Antibody edits against a zinc-binding protein

An aspartate on a helix of the target, a zinc-binding protein, faces the antibody's light chain and offers it a charged partner for hydrogen bonds. Arginines, another aspartate and a histidine follow along the helix, which ends beside a nonpolar patch. All structures and binding effects described here are computed, and none has been measured.

Target sequence: MTTRSNLPLVYSCSGCSSAAQLANHLALRLDRAGLAEMSCIAGIGGDVPALVATARKAARAGRPVLAIDGCALACARACLHQRGLAPTEHVQLAEDGVRKSYHADFDPAQADRLYDRLAHRIAQLGPVSPEPSSVPGAPTRRTAPG

Starting antibody Fv: VH: QVQLQESGPGLVKPSETLSLTCTVSGFSVSKGIWHWVRQAPGKGLEWLGVILGNGITTYNTPFTSRLTISVDTSKNQFSLKLSSVTAADTAVYYCARSEPENGFHWGQGTLVTVSS VL: EIVLTQSPDFQSVTPKEKVTITCRASQSILASLHWYQQKPDQSPKLLIKHASELASGIPSRFSGSGSGTDFTLTINSLEAEDAATYYCQQRYKLQVTFGQGTKLEIK

This is the structural model for those sequences.
């Protein structure tokens, strides 16, 4: 049995900006920590059958899907939407105080704080707790307040 | 206010299983990241392992064959079982919650002595 | 496994002097290093988070610096109440590790 298939699926945007690099960094850390399984956003955007099938299988099974975008363009979410899919959870780093800088790296202290926050959000993505984003008719289940 | 309280026997015989429970109040155990850390008398802090409310676990390598950490959502508790204990397992045991963007929120600790 | 090595193991210091404690990580942990103070029979108390950010309620004489592999905790005017054992902690990975500790005593 691969325990990775029981983990939330994570996608990140890509690009050269500090915000895009931070989004990718966060997804990689979640994957390497054993908290999520990172999959390929380029495969979703490029309509690569095996990679789209992974996302469709996750949606059918109720497997949580996290998309991390560095800015308001929301490219990772847009790629999923092009395939008729929506993430269970969408993170837009600009809303978490991340500023985009071109030709520069992200702030390591900010990255660590955001990673801590995302790890806790992943802990809350239990077997059945996704909130529908903008996809009509998706099932929902409320969790008890903590 | 999140509160953590360790409970369990203070004395355990060698070769038996050390069993501790951490009772969580003020936060749902199903939504957190929960650690066990121990400290032998006069020694440093030793991380044992973590369980997330969704069941993901990771153990410190020396303990992978003897340690089990579990969550009981109905009682809002998480637990530690350490099998085949020896005197080297005598320590103060802490439960802790990882807090977002902060350090650990620690329980008060409980001394467990392994002695015949 | 990320190993954290503190220096010194022990230091006896005069009140009002500056104290420096170091923590070296076996690989880069960015700024994912936290400092704790522990007094006898107490749980550890957070001093510094994310290498350099002072935790709530901690006196400004405490400060932290560093990134990557080399980190420093500084106490800029030691007070008697600062006699304690100090630990660094990394949370870069889900597997947490602690330094071995630095015990400070007041002369």
């Amino acid at each position: 049995m691969t325990t990775r298939s029981n983990l939330p699926l994570v996608y990140s945007c890509s690009g050269c900006s500090s915000a895009a690099q931070l989004a990718n960094h966060l997804a990689l850390r979640l994957d390497r920590a054993g908290l999520a399984e990172m999959s390929c956003i380029a495969g979703i955007g490029g309509d690569v059958p095996a990679l789209v099938a992974t996302a469709r299988k996750a949606a059918r099974a109720g497997r949580p899907v996290l998309a991390i975008d560095g800015c308001a363009l929301a490219c990772a979410r847009a790629c999923l939407h092009q395939r008729g899919l929506a993430p269970t959870e969408h993170v837009q780093l600009a809303e978490d105080g991340v500023r985009k800088s071109y030709h520069a790296d992200f702030d390591p202290a900010q990255a660590d704080r955001l990673y801590d926050r995302l790890a806790h959000r992943i802990a809350q993505l239990g077997p059945v707790s996704p909130e529908p984003s903008s996809v009509p008719g998706a099932p929902t289940r409320r969790t008890a307040p903590g | 206010q999140v509160q953590l309280q360790e409970s369990g026997p203070g004395l355990v015989k060698p070769s038996e299983t050390l069993s501790l429970t951490c009772t969580v109040s003020g936060f749902s155990v199903s939504k957190g990241i929960w650690h066990w850390v121990r400290q032998a008398p006069g020694k440093g802090l030793e991380w044992l392992g973590v369980i997330l409310g969704n069941g993901i676990t990771t153990y410190n390598t020396p303990f992978t064959s003897r340690l089990t950490i579990s969550v009981d959502t109905s009682k809002n508790q998480f637990s530690l079982k350490l099998s085949s204990v020896t005197a080297a397992d005598t320590a103060v045991y802490y439960c802790a919650r990882s807090e977002p963007e902060n350090g650990f929120h620690w329980g008060q600790g409980t001394l467990v002595t392994v002695s015949s | 496994e990320i190993v954290l090595t503190q220096s010194p193991d022990f230091q006896s210091v005069t009140p009002k002097e500056k104290v420096t404690i170091t923590c070296r990580a076996s690989q880069s942990i960015l700024a994912s290093l936290h400092w704790y103070q522990q007094k006898p029979d107490q749980s550890p108390k957070l001093l510094i988070k994310h290498a350099s950010e002072l935790a709530s309620g901690i006196p400004s004489r405490f400060s932290g610096s560093g990134s990557g592999t080399d980190f420093t905790l500084t106490i800029n005017s030691l007070e008697a109440e600062d006699a304690a054992t100090y630990y660094c902690q990394q949370r870069y990975k889900l597997q947490v590790t602690f330094g071995q500790g630095t015990k400070l005593e007041i002369k």

Binder residues are marked VH (heavy chain) or VL (light chain), and unmarked residues belong to the target. Numbering runs sequentially along each chain rather than following an antibody scheme. Each round is compared with the parent, the best design so far.

1. What happens when VL Ser32 in CDR-L1 changes to Tyr? Prediction: The variant is a poorer predicted binder. Serine hydrogen-bonds to Asp112 through both backbone and side chain. Tyrosine keeps the backbone bond, lies against Tyr115 and bonds to Asp116, but the side-chain bond to Asp112 goes and the pose shifts. The ring may be too bulky here.

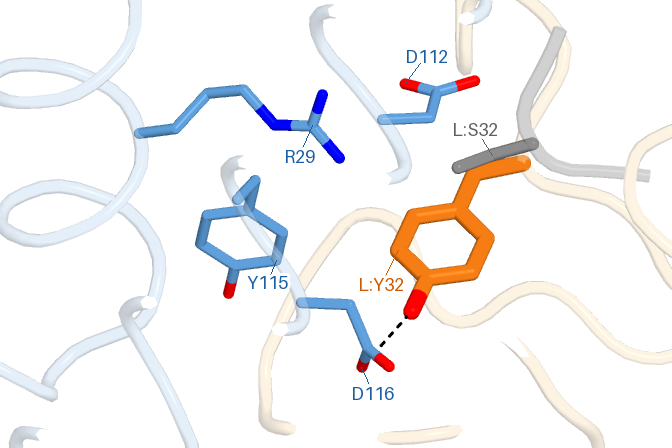
VL Ser32 to Tyr is shown with the old side chain gray, the new one orange, and target Arg29, Asp112, Tyr115 and Asp116 blue. These views use one predicted model apiece and draw its polar contacts as dashes; the description keeps to bonds found in a majority of the models.

2. How does VH Gly32 to His fare together with VL Ser32 to Ile? Prediction: The design ranks far lower. In the parent, the CDR-H1 glycine grazes Ala123 and the serine bonds to Asp112. The variant cannot be placed reliably, so added bulk and the missing hydroxyl are only possible causes.

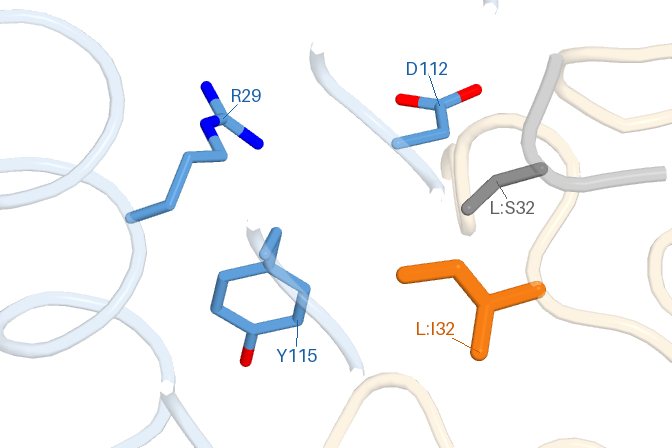
VL Ser32 to Ile is shown with target Arg29, Asp112 and Tyr115.

3. What does VL Ala31 to Leu do in CDR-L1? Prediction: The rank is about the same, and the parent stays. Like alanine, leucine touches Ala109 and bonds to Asp112 through its backbone. It also reaches Pro108 in a shifted pose, with no evident benefit.

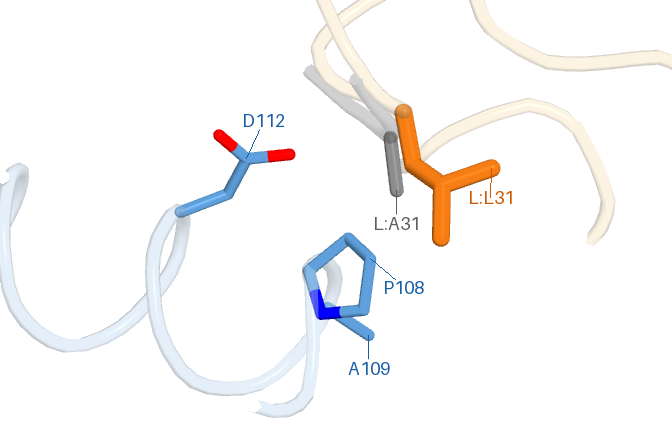
VL Ala31 to Leu is shown with target Pro108, Ala109 and Asp112.

4. What follows from VH Asn54 to Asp with VL Arg91 to Pro? Prediction: A large predicted loss follows. The parent's CDR-H2 asparagine bonds to the Ile122 backbone, and its CDR-L3 arginine forms a salt bridge with Asp116. Aspartate lacks the amide donor, while proline removes the charge and constrains the loop. Either could matter, but no dependable pose emerges.

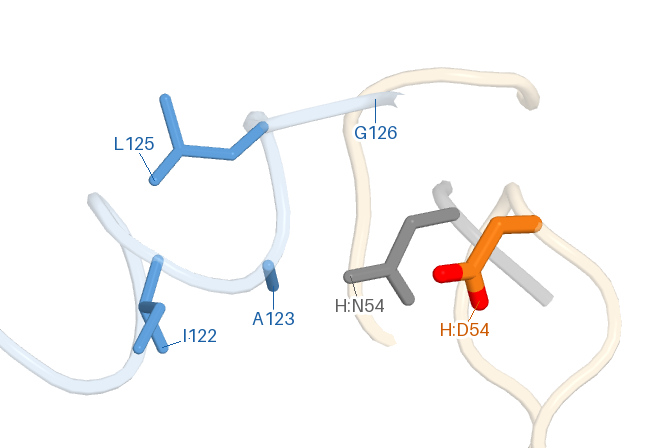
VH Asn54 to Asp is shown with target Ile122, Ala123, Leu125 and Gly126.

5. How does VH Asn54 to Lys compare with the parent? Prediction: It ranks about level and is not kept. Lysine trades the bond to Ile122 for contact with Gly126 and Pro127. As the pose moves, VH Ser98 gains a hydrogen bond to His120 and VH Ile33 leaves Ala119. The asparagine's bond appears replaceable.

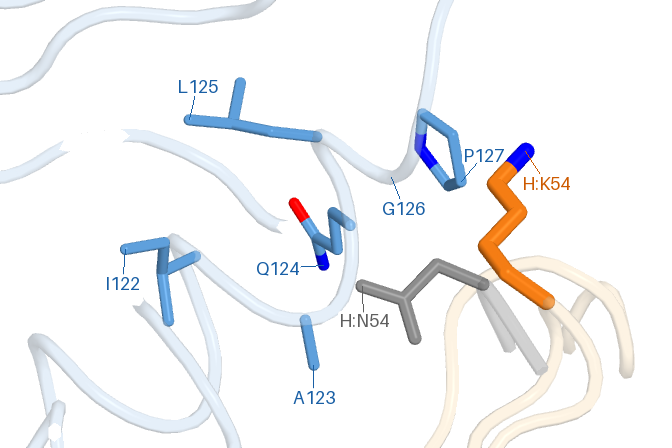
VH Asn54 to Lys is shown with target Ile122 through Pro127.

6. What is the effect of VL Ala31 to Tyr plus VL Ser32 to Lys? Prediction: This is a far poorer predicted binder. Both original residues bond to Asp112, and the alanine also rests on Ala109. Although lysine complements aspartate in charge, the variant finds no convincing placement, perhaps because the larger side chains crowd the helix.

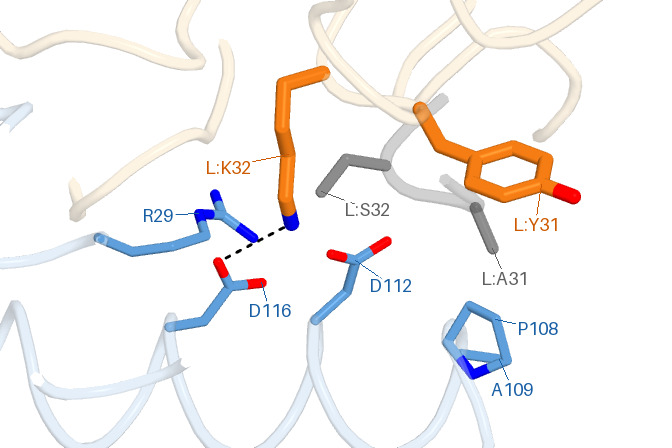
VL Ala31 to Tyr and VL Ser32 to Lys are shown with target Ala109, Asp112 and Asp116.

7. Where does VH Ser28 to Thr, in CDR-H1, leave the design? Prediction: Its rank is essentially unchanged, so the parent remains. Neither residue keeps a steady hold on the target, which probably leaves the extra methyl group little to do.

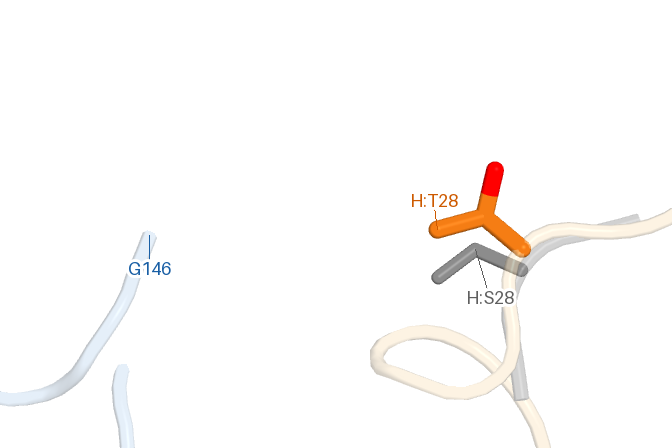
VH Ser28 to Thr is shown with target Gly146.

8. What comes of VH Gly32 to Leu with VH Ile56 to Tyr? Prediction: The predicted loss is large. The parent's CDR-H2 isoleucine sits against the nonpolar Leu7 and Leu35, but the variant's contacts cannot be modelled with confidence. As in round 2, the glycine near Ala123 is replaced, suggesting that its size or flexibility matters, though neither round isolates it.

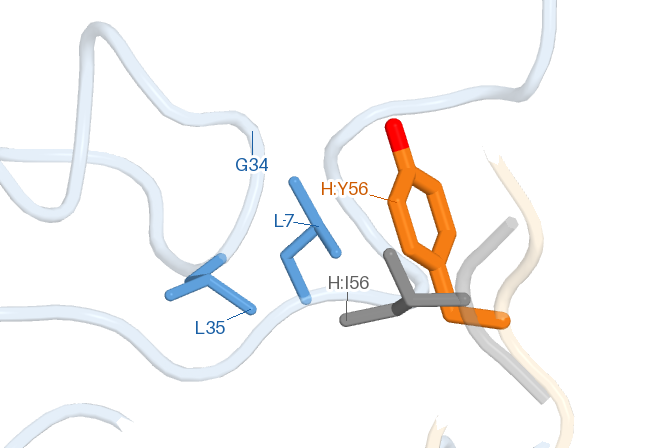
VH Ile56 to Tyr is shown with target Leu7, Gly34 and Leu35.

9. What does VH Phe104 to Trp do in CDR-H3? Prediction: It gives a better predicted binder, which becomes the parent. Neither ring contacts the target steadily, so direct contacts do not explain the gain. The pose shifts, and the larger ring may act by repositioning the loop.

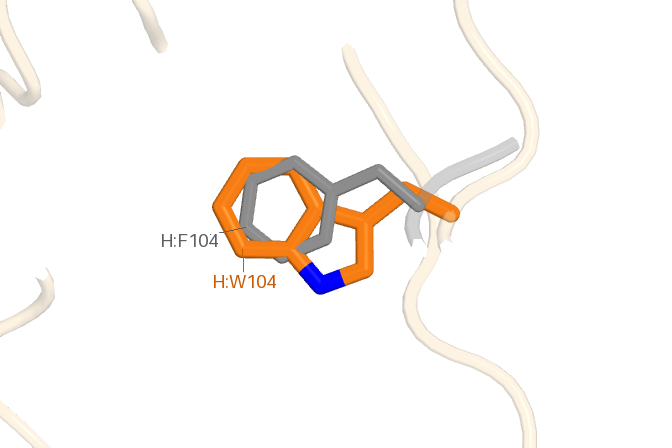
VH Phe104 to Trp is shown with the old binder laid onto the new pose and no target residue close enough to draw.

10. How does VH Lys31 to Glu fare with VH Asn54 to Arg? Prediction: There is no clear change in rank, and neither edit is kept. The CDR-H1 glutamate touches Gln124 as lysine did, while arginine moves from the asparagine's partners, Ile122 and Ala123, to Gln124. At Asp112, side-chain bonds from VL Ser32 and VL His50 replace backbone bonds from CDR-L1, and VH Ile56 leaves Leu35. These exchanges may roughly cancel.

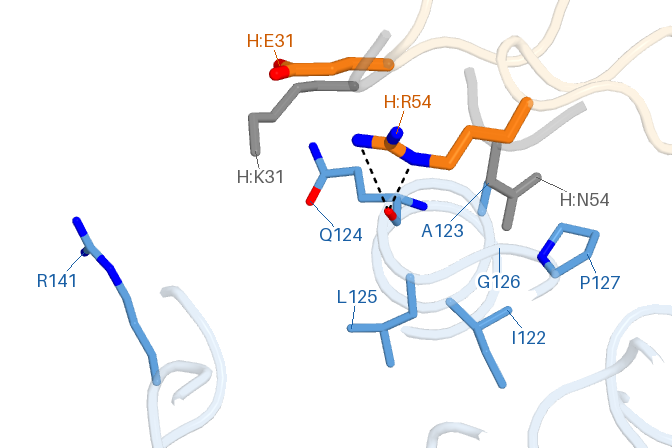
VH Lys31 to Glu and VH Asn54 to Arg are shown with target Ile122 through Pro127.

11. What happens with VH Leu52 to Asp and VH Tyr59 to Phe, both in CDR-H2? Prediction: The pair ranks far lower. Leucine nestles against Leu35 and Ala123, whereas aspartate only brushes Ala123. The pose shifts, separating VH Ile33 from Ala119 and VH Ile56 from Leu35, and VL Ala31 loses its bond to Asp112. Charge in a nonpolar patch is the likelier cause, since neither VH Tyr59 nor its replacement makes lasting contact, but the edits are not tested separately.

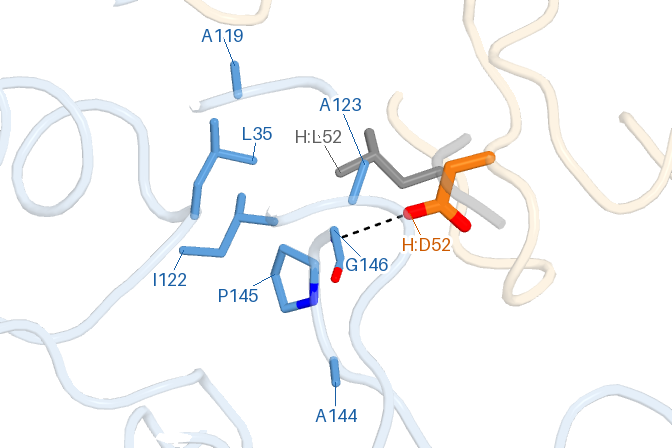
VH Leu52 to Asp is shown with target Leu35, Ala119, Ile122 and Ala123.

12. How does VH Ile56 to Trp with VL Ser32 to Lys compare? Prediction: It is a much poorer predicted binder. The edits replace the isoleucine against Leu7 and Leu35 and the serine at Asp112, and no trustworthy pose results. The same lysine appears in round 6, which casts suspicion on it without clearing tryptophan.

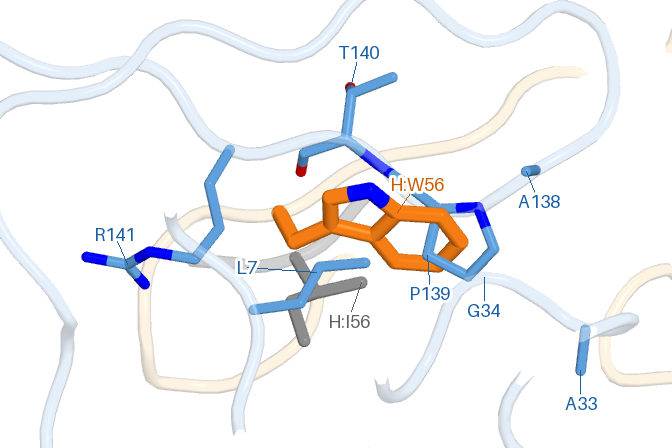
VH Ile56 to Trp is shown with target Leu7, Ala33 and Gly34, the variant laid onto the earlier design's pose.

13. What follows from VH Ile56 to Arg with VL Leu30 to Tyr? Prediction: The result is a predicted gain, and both edits carry forward. Arginine gives up Leu35 but stays against Leu7 and hydrogen-bonds to the Gly34 backbone, as suits a long side chain with a polar tip. In CDR-L1, tyrosine settles against the rings of His25 and Phe106, where leucine only skimmed the surface. Elsewhere, VL Ser32 and VL His50 gain bonds to Asp112, and VL Arg91 to Arg29. VH Asn54 and VL Ala31 lose their hydrogen bonds, and VH Leu52 leaves Ala123. Neither edit can be credited alone.

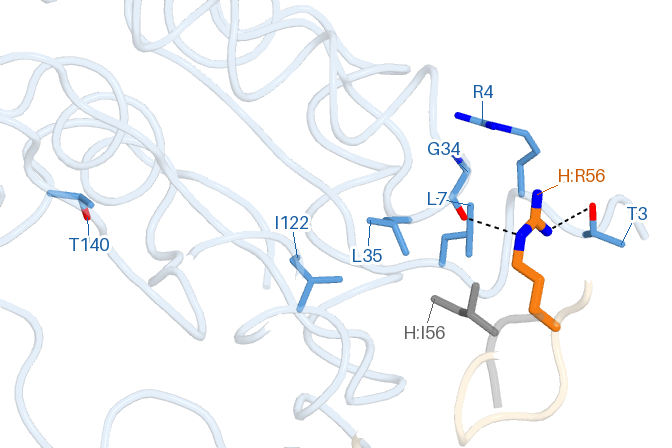
VH Ile56 to Arg is shown with target Leu7, Gly34 and Leu35.

14. What is the effect of VL Ser32 to Asn plus VL Tyr92 to Glu? Prediction: The design ranks about even with the parent, which stays. Asparagine loses the serine's bond to Asp112. In CDR-L3, glutamate replaces the tyrosine's packing and backbone bond at Arg29 with a salt bridge, and also engages Tyr115. The shifted pose adds CDR-H3 contacts but parts VH Arg56 from Leu7 and VL Tyr30 from Phe106, so gains and losses seem to balance.

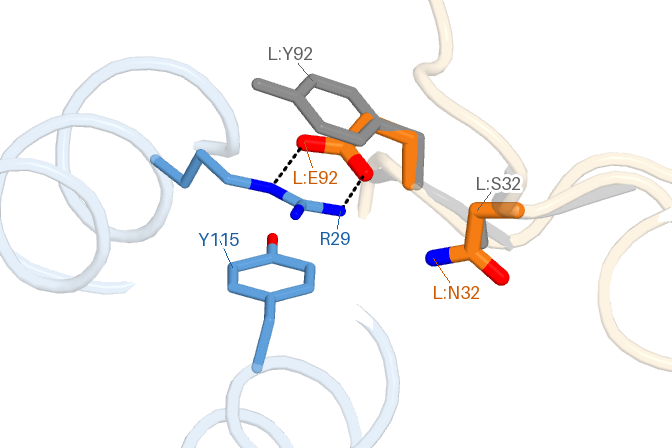
VL Ser32 to Asn and VL Tyr92 to Glu are shown with target Arg29 and Tyr115, the old binder laid onto the new pose.

15. Where does VH Ile33 to Phe, in CDR-H1, leave the design? Prediction: It ranks higher and becomes the parent. Isoleucine at this stage rests only on Ala123, while phenylalanine spans Leu35, Ala119, His120 and Ala123. The broad ring probably fills the space above the small alanines more fully. Framework residue VL Ser67 also gains contact with Pro108.

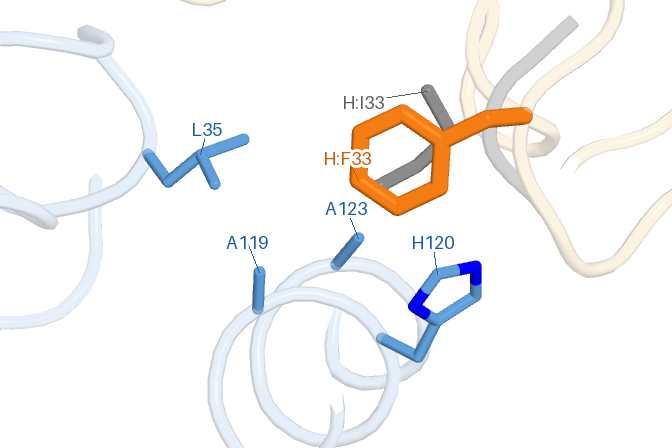
VH Ile33 to Phe is shown with target Leu35, Ala119, His120 and Ala123.

16. What comes of VH Glu101 to Tyr with VL Tyr30 to Asn? Prediction: The pair brings a large predicted loss. The parent's CDR-H3 glutamate lies against Arg113 and forms a salt bridge with Arg117, while VL Tyr30 meets His25 and Phe106. Losing the charge, the ring or both could be responsible, but the variant's pose is too uncertain to tell.

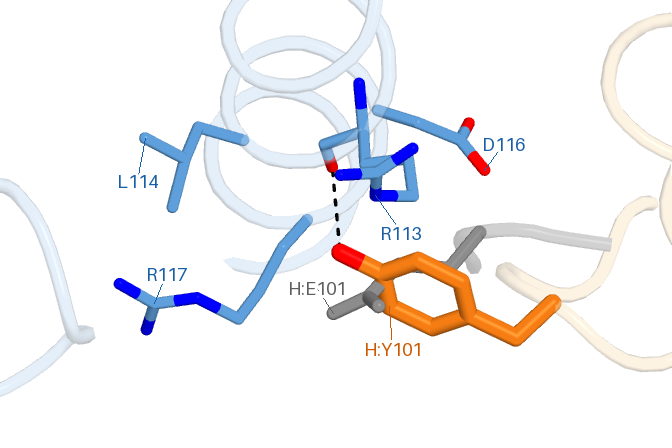
VH Glu101 to Tyr is shown with target Arg113, Leu114, Asp116 and Arg117.

The best design comes from round 15 and is a far better predicted binder than the start, with a confidently modelled interface. It carries VH Ile33 to Phe, VH Ile56 to Arg, VH Phe104 to Trp and VL Leu30 to Tyr.

Final design: VH: QVQLQESGPGLVKPSETLSLTCTVSGFSVSKGFWHWVRQAPGKGLEWLGVILGNGRTTYNTPFTSRLTISVDTSKNQFSLKLSSVTAADTAVYYCARSEPENGWHWGQGTLVTVSS VL: EIVLTQSPDFQSVTPKEKVTITCRASQSIYASLHWYQQKPDQSPKLLIKHASELASGIPSRFSGSGSGTDFTLTINSLEAEDAATYYCQQRYKLQVTFGQGTKLEIK

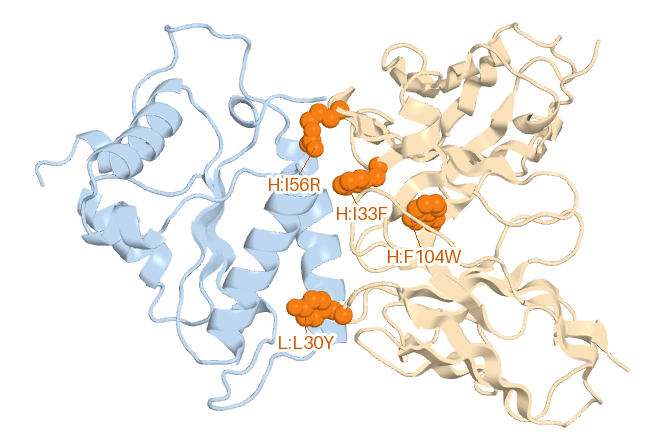
The whole final complex is shown with the target pale blue, the binder pale orange and the side chains that differ from the start as orange spheres.

Against this target, the predictions favor an aromatic ring, VH Phe33, over Leu35, Ala119, His120 and Ala123, and the larger VH Trp104 away from direct contact. They also favor, as a pair, VL Tyr30 against His25 and Phe106 and the long hydrogen-bond donor VH Arg56 at Gly34.

Along the charged part of the helix, the favored design keeps opposite charges: VH Glu101 for Arg117, VL Glu53 for Arg113 and VL Arg91 for Asp116. Small, polar VL Ser32 joins VL His50 at Asp112, the CDR-L3 backbone holds Arg29, and VH Ser98 and VH Pro100 meet His120.

The predictions disfavor a bulky replacement for VL Ser32. Less certainly, since the evidence comes from paired edits, they also disfavor enlarging VH Gly32, an acid in place of VH Leu52, an aromatic ring in place of VH Arg56, and giving up VL Arg91, VH Glu101 or VL Tyr30.